Client: What is the target, and how does the starting design sit on it?

Consultant: The target is a bacterial transcriptional regulator of the PadR family: MGDAPLSTPVFQILLSLADADLHGYAIIQDVAARTDGDVRLTASTLYAAVKRLLDADWIEELAPRERPPDDDARRRYYRLTPSGRRAVRTEARRLERLTAMARAKRVLPPLRPGDT

The starting design is a 93-residue minibinder: SEEIIDDAFSEAMDALDKYDELIEKGASEEEALKVTIKMLKEFMKLAKEKGGIDVEIEFNDDEETKEELKKDFEKEMKAMDKLFEEMMEKLEQ

Modelled complex:
């Protein structure tokens, strides 16, 4: 997992967890919504990615007492660890550099003043 | 239906965690696969009962070879993918 670019499933899962602690189905829904359906995780893809991310300590599972009080006690929730935050930030910076190169080569239009 | 999906995901993750736990404690892959397959089949039974998914559920007590157990595990994982695809489609309607 070190220096290689993140796979699309890994990047999208980590991004979904960047601003919320989510259970598995919520991750699938968030990725589909954010990508306008272009990325729809299958159950097996999500299981495999979550197991790998847990093993890598990029995400962690919330303890039962940390879960939202208004939710089903059986749901398993995940959150981003500091290591996971660094991993998704590193990938986001890599993508930002690639986008900047695309603009420099006129593949993408120039940013307008005030655009961010 | 949304509750069924969340319960199902949690049960599947519990089965995968149990597999790893059993391997770490010295169980054979065959023993861990049998436990995992059983947990996945019980999950599919729940999905059939609550979600109306047409699946055949059979708990096999036969002594299966390691290769048969791997095939059964792969079969349950494919069934899991189909279940989630169907439930996601229903929720989008």
């Amino acid at each position: 997992m070190g220096d290689a670019p993140l796979s699309t499933p890994v990047f999208q899962i980590l991004l979904s967890l960047a601003d919320a602690d989510l259970h598995g189905y919520a991750i699938i829904q968030d990725v589909a919504a954010r990508t306008d359906g272009d990325v729809r995780l299958t159950a097996s893809t999500l299981y495999a990615a979550v197991k790998r991310l847990l093993d890598a300590d990029w995400i962690e599972e919330l303890a039962p007492r940390e879960r939202p009080p208004d939710d089903d006690a059986r749901r398993r929730y995940y959150r981003l660890t500091p290591s996971g935050r660094r991993a998704v930030r590193t990938e986001a910076r890599r993508l930002e550099r690639l986008t900047a190169m695309a603009r420099a080569k006129r593949v993408l239009p120039p940013l307008r003043p005030g655009d961010t | 239906s949304e509750e069924i999906i969340d319960d199902a995901f949690s049960e599947a993750m519990d089965a995968l965690d149990k597999y790893d736990e059993l391997i770490e404690k010295g169980a054979s892959e065959e023993e861990a696969l049998k436990v995992t397959i059983k947990m996945l089949k019980e999950f599919m039974k729940l999905a059939k009962e609550k979600g109306g998914i047409d699946v055949e559920i059979e708990f096999n007590d036969d002594e299966e070879t390691k290769e048969e157990l791997k095939k059964d595990f792969e079969k349950e994982m494919k069934a899991m993918d189909k279940l989630f695809e169907e439930m996601m489609e229903k929720l989008e309607q």

All structures and changes in binding here are computed, not measured. The binder meets the target with its first and third helices. Its Phe9, Met13, Leu16 and Phe84 gather around target Tyr47, while Ile5, Asp6 and Met88 lean on target Tyr25. Acidic binder residues pair with the target's Arg40, Lys51 and the loop holding Arg74, Arg75 and Arg76. Binder Asp81 hydrogen-bonds to target Ala43 and Ser44.

Client: What does D14P do?

Consultant: The modelled interface deteriorates. Binder Asp14, in the first helix, forms a salt bridge with target Arg76, whereas the variant cannot be placed reliably. Proline lacks both the charge and the backbone NH that a helix needs, so either loss could matter. The starting design remains the parent sequence.

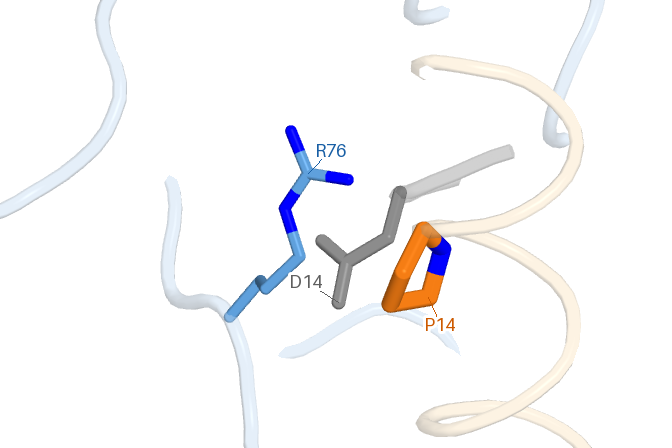
D14P beside target Arg76, with the old side chain gray, the new one orange and target residues blue. In every panel, a dashed line is a polar contact in that particular model; the discussion ignores those that don't recur across predictions.

Client: How about I5R with S10V?

Consultant: That pair is predicted to be harmless, though it is not adopted. In the first helix, Ile5 rests against target Tyr25, which arginine only grazes. Ser10 hydrogen-bonds to the backbone of target Arg74 and Arg76, while valine simply leans on Arg74. New contacts, including a salt bridge from binder Asp7 to Arg74, may offset the losses.

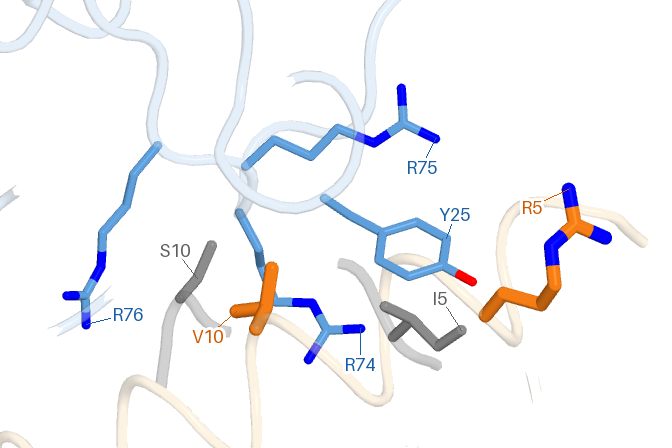
I5R and S10V with target Tyr25, Arg74, Arg75 and Arg76.

Client: And F9V?

Consultant: It is predicted to be harmful. The binder's Phe9 ring reaches target Gly24, Leu46, Tyr47 and Tyr78, and with valine the binding position becomes uncertain. A short, branched side chain probably cannot fill that hydrophobic space.

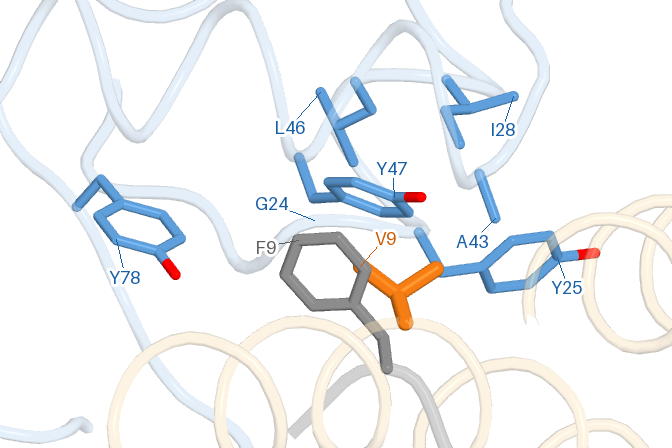
F9V among target residues including Gly24, Leu46, Tyr47 and Tyr78.

Client: What happens with D61E?

Consultant: The modelled interface probably deteriorates. Asp61 lies in a binder loop with no lasting target contact, yet the glutamate variant has no dependable placement. The contacts do not explain this.

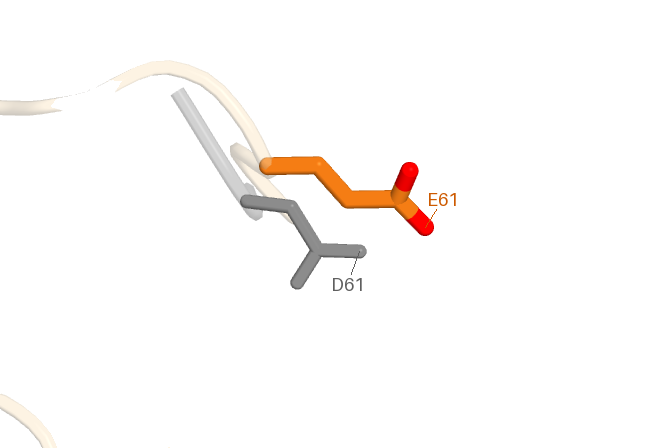
D61E, with no target residue close enough to draw.

Client: What about M13W together with D81L?

Consultant: Together they are predicted to be very harmful, leaving no trustworthy arrangement of the complex. Binder Met13 lies against target Tyr47 and Arg76, where tryptophan may be too bulky. Asp81, in the third helix, hydrogen-bonds to the backbone of target Ala43 and Ser44 and to the serine side chain, which leucine's side chain cannot do. Either change could be responsible.

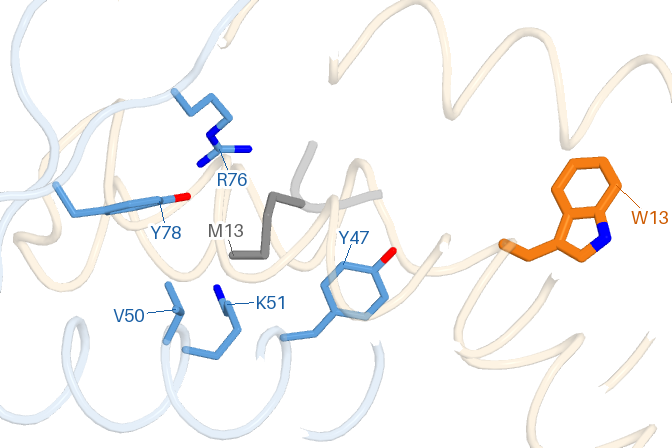
M13W near target Tyr47, Lys51 and Arg76, with the variant laid onto the earlier design's pose.

Client: How does I5T with L16H fare?

Consultant: The modelled interface deteriorates. Binder Ile5 covers target Tyr25, and Leu16 nestles against target Tyr47 and Lys51. Both replacements are more polar and may suit these surfaces less well, but the variant's position is too uncertain to reveal new contacts.

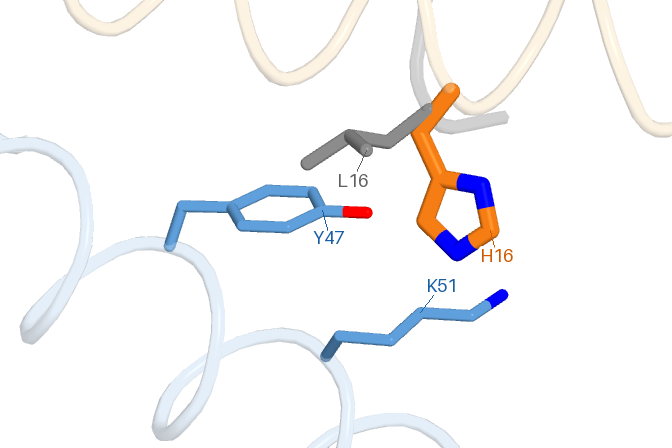
L16H next to target Tyr47 and Lys51.

Client: And F84V, in the third helix?

Consultant: This change is predicted to be harmless. Phe84 contacts target Ala43 and Tyr47, while valine just brushes Ala43, and binder Leu91 loses touch with target Tyr25. The large ring seems dispensable here, but nothing is gained and the parent sequence stays.

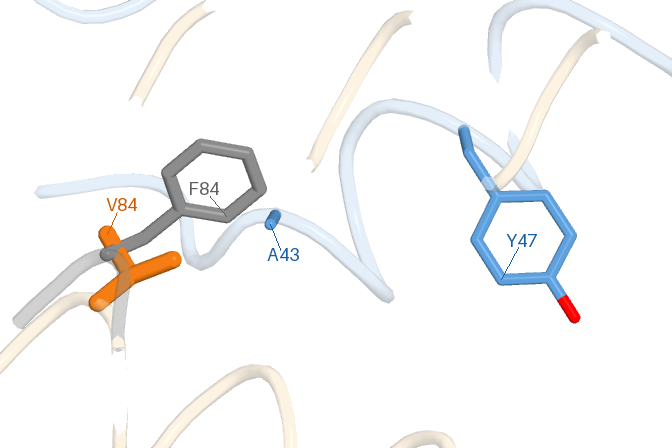
F84V with target Ala43 and Tyr47.

Client: What do E2D and D20G do together?

Consultant: The modelled interface deteriorates sharply, and the binder has no reliable placement. Its Glu2 only skims target Tyr25, Gln29 and Arg75, whereas Asp20 forms a salt bridge with target Lys51. Glycine removes that charge and tends to loosen helices, a plausible cause, though the shorter acid at position 2 may contribute.

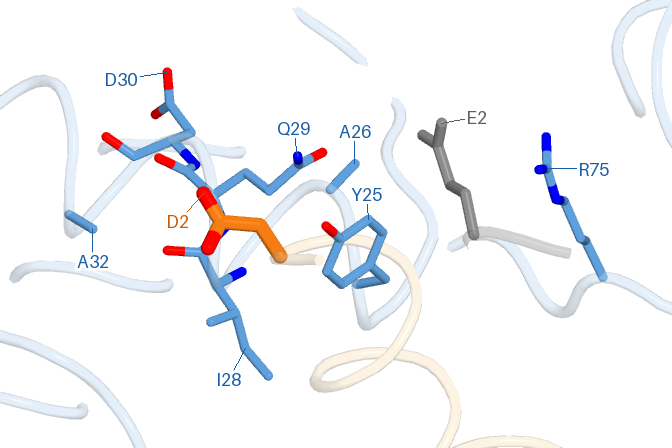
E2D near target Tyr25, Gln29 and Arg75, with the variant laid onto the earlier design's pose.

Client: What about D6A?

Consultant: The modelled interface improves greatly, and this variant becomes the parent sequence. Binder Asp6 lies against target Tyr25 and Arg75, forming a salt bridge with the latter. Alanine gives up the bridge but still touches both. Binder Glu2 gains a hydrogen bond to target Gln29, Phe9 reaches Tyr25 and Asp17 meets Tyr47, although Leu91 leaves Tyr25. A small, uncharged, helix-friendly residue may let the first helix settle better, outweighing the lost ion pair.

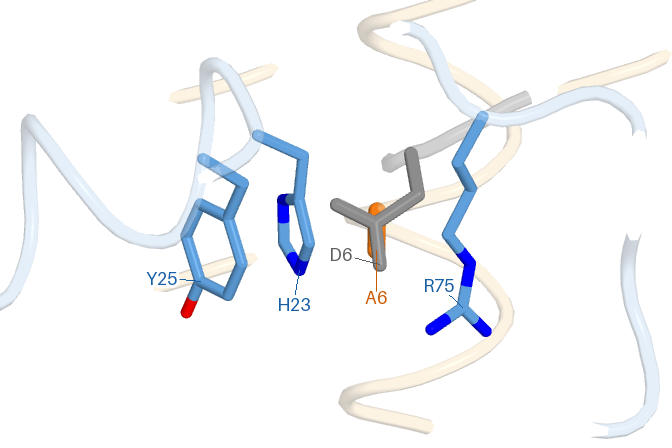
D6A with target His23, Tyr25 and Arg75.

Client: With Ala6 in place, how does F84Y do?

Consultant: It is predicted to be very harmful. Binder Phe84 now rests on target Ala43, and the tyrosine variant cannot be positioned with confidence. Since valine was tolerated in the starting design, the trouble may be extra length or a hydroxyl buried without a partner.

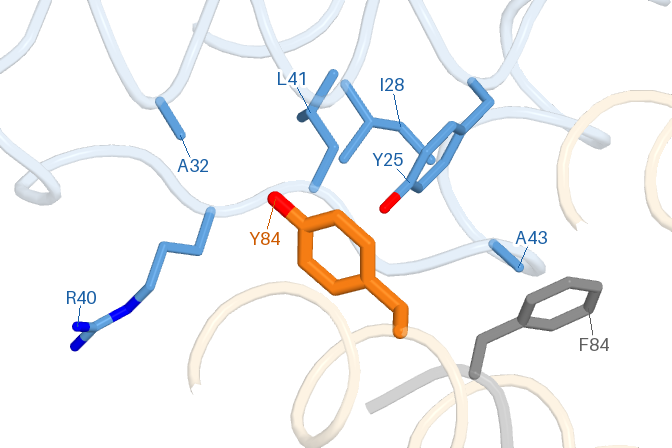
F84Y surrounded by target residues including Ile28, Leu41 and Ala43.

Client: And D81S combined with F84I?

Consultant: Here the modelled interface deteriorates badly. Binder Asp81 touches target Thr42 and Ser44 and hydrogen-bonds to Ala43 and Ser44; serine retains only a bond to the Ser44 backbone. Isoleucine still meets Ala43, as Phe84 does. Contacts also shuffle along the first helix. The thinner hydrogen bonding is the likelier cause, but this pair cannot establish that.

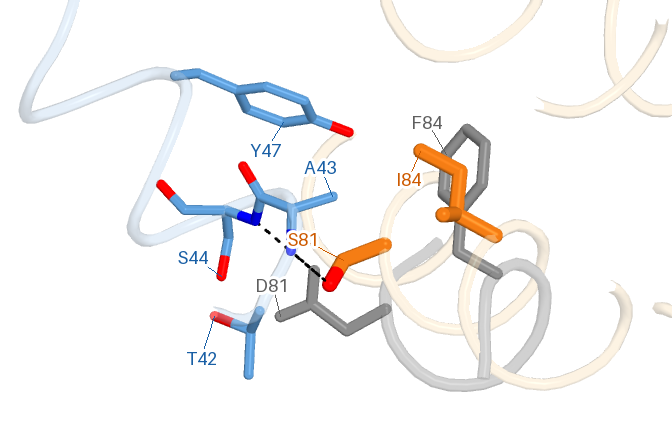
D81S and F84I with target Thr42, Ala43, Ser44 and Tyr47.

Client: What happens with A6L and F9R?

Consultant: The combination is predicted to be harmful, and the binder shifts on the target. Leucine loses Ala6's contacts with target Tyr25 and Arg75. Phe9 in the parent sequence touches target Gly24, Tyr25, Ile28, Ala43 and Leu46, while arginine keeps only Tyr25 and Ile28. Binder Asp7 trades its Arg75 salt bridge for a hydrogen bond to Tyr25. Bulk at position 6 or charge at position 9 could be displacing the helix.

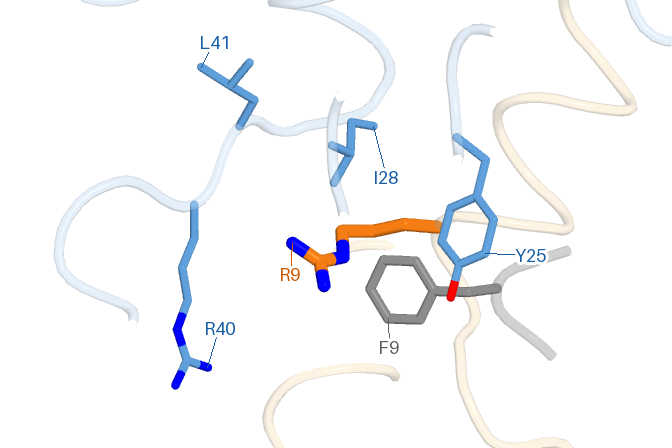
F9R near target Tyr25, Ile28, Arg40 and Leu41, with the old binder laid onto the new pose.

Client: How about S10A with A15I?

Consultant: The pair is predicted to be helpful, and both changes join D6A in the parent sequence. Binder Ser10 hydrogen-bonds to the backbone of target Arg76, whereas alanine sits against Arg75. Position 15 has no sustained target contact with either side chain. Alanine may steady the first helix and isoleucine may firm up the binder's own packing, but neither can be credited alone.

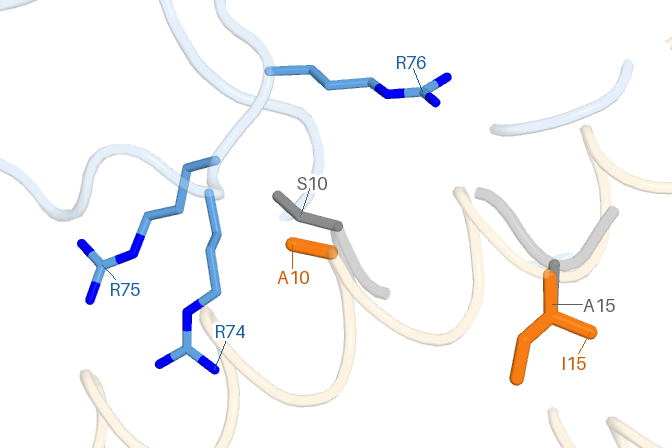
S10A and A15I with target Arg74, Arg75 and Arg76.

Client: What does D81S do by itself?

Consultant: It is predicted to be very harmful. Serine still hydrogen-bonds to target Ser44, but loses Asp81's bond to the Ala43 backbone and its snug fit against Thr42 and Ser44. Binder Met80 also leaves Ser44, and Asp17 slips from target Tyr47. Aspartate's charged, forked end probably suits the exposed backbone NH groups at the start of this target helix better than a lone hydroxyl does.

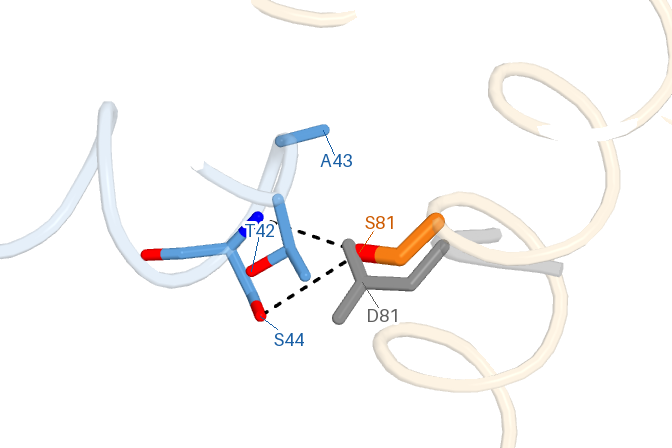
D81S with target Thr42, Ala43 and Ser44.

Client: And E30A?

Consultant: The modelled interface is essentially unchanged. Position 30 is in the binder's second helix, where neither glutamate nor alanine keeps contact with the target. The parent sequence retains Glu30.

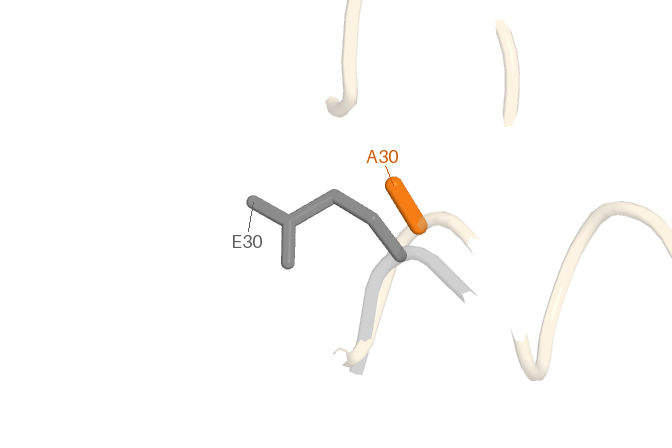
E30A, with no target residue near enough to show.

Client: What about E2Q with D14P?

Consultant: With these, the modelled interface deteriorates severely. Glutamine preserves binder Glu2's hydrogen bond to target Gln29, but proline replaces Asp14's salt bridge to target Arg76 with a glancing touch. Binder Ala6, Asp17 and Met80 also lose contacts, despite a new bridge from Glu11 to target Arg74. Proline is the stronger suspect, since D14P alone was predicted to harm the starting design.

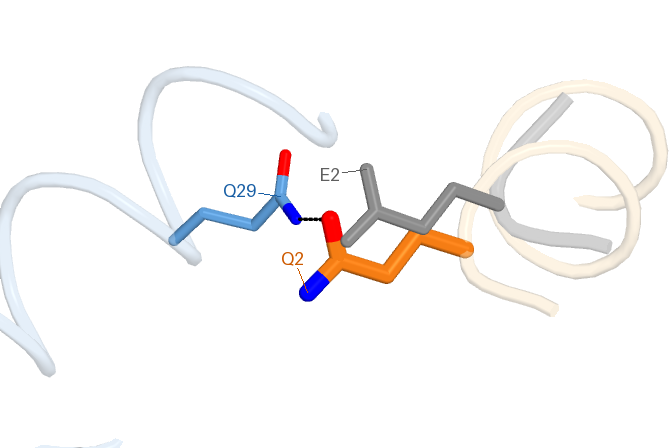
E2Q beside target Gln29.

Client: How does D7R fare?

Consultant: It is predicted to be harmful. Binder Asp7 sits near the like-charged target Asp72 but forms a salt bridge with Arg75. Arginine instead rests against target Ala73, and binder Ala10 loses Arg75, although Asp17 gains a bridge to target Lys51. This arginine-rich loop appears to prefer an acidic partner despite Asp72.

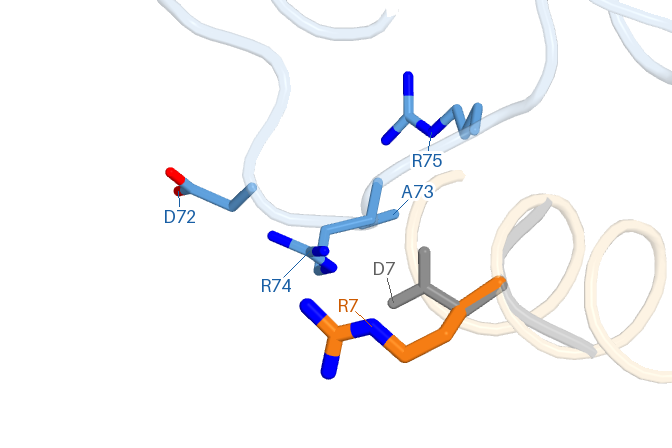
D7R with target Asp72, Ala73, Arg74 and Arg75.

Client: And F9I with M80T?

Consultant: The modelled interface deteriorates. Of binder Phe9's contacts with target Gly24, Tyr25, Ile28, Ala43 and Leu46, isoleucine keeps only Tyr25. In the third helix, threonine loses Met80's hold on target Ala43 and Ser44, and Asp81 fits less closely against Ser44. Both replacements probably lack the reach, though their effects cannot be separated.

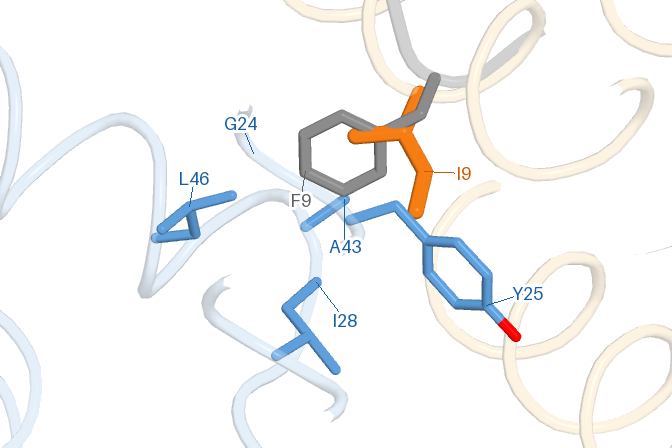
F9I with target Gly24, Tyr25, Ile28, Ala43 and Leu46.

Client: Which design comes out best overall?

Consultant: The one carrying D6A, S10A and A15I. Its modelled interface is greatly improved over the start and is predicted with confidence: SEEIIADAFAEAMDILDKYDELIEKGASEEEALKVTIKMLKEFMKLAKEKGGIDVEIEFNDDEETKEELKKDFEKEMKAMDKLFEEMMEKLEQ

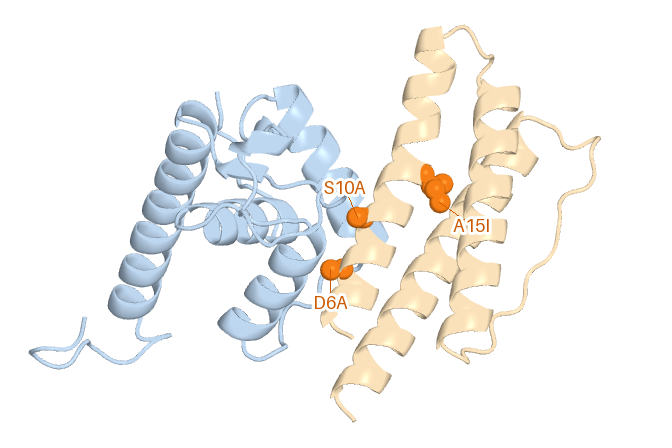
The whole final complex, with the target pale blue, the binder pale orange and side chains that differ from the start as orange spheres.

Client: So what does this target want from a binder?

Consultant: The predictions favor a large hydrophobic ring at binder position 9, filling the space between target Gly24, Tyr25, Ile28, Ala43 and Leu46, and aspartate at 81, hydrogen-bonding to target Ala43 and Ser44. Around these, binder Ile5 and Met88 cover target Tyr25, Met13 and Leu16 flank Tyr47, and Met80 meets Ala43 and Ser44, though their individual importance is untested.

They favor alanine at binder position 6, against target Tyr25 and Arg75, and alanine at 10 when accompanied by isoleucine at 15. Acidic residues suit the target's basic rim: binder Asp7 pairs with Arg75, Asp14 and Asp17 with Arg76, Asp20 with Lys51, and Glu92 with Arg40. Yet position 6 shows that a salt bridge can be worth less than a small neutral side chain.

The predictions argue against shrinking Phe9 or Asp81, reversing the charge at 7, putting proline at 14, or placing tyrosine at 84, where phenylalanine or a smaller nonpolar residue is the safer choice.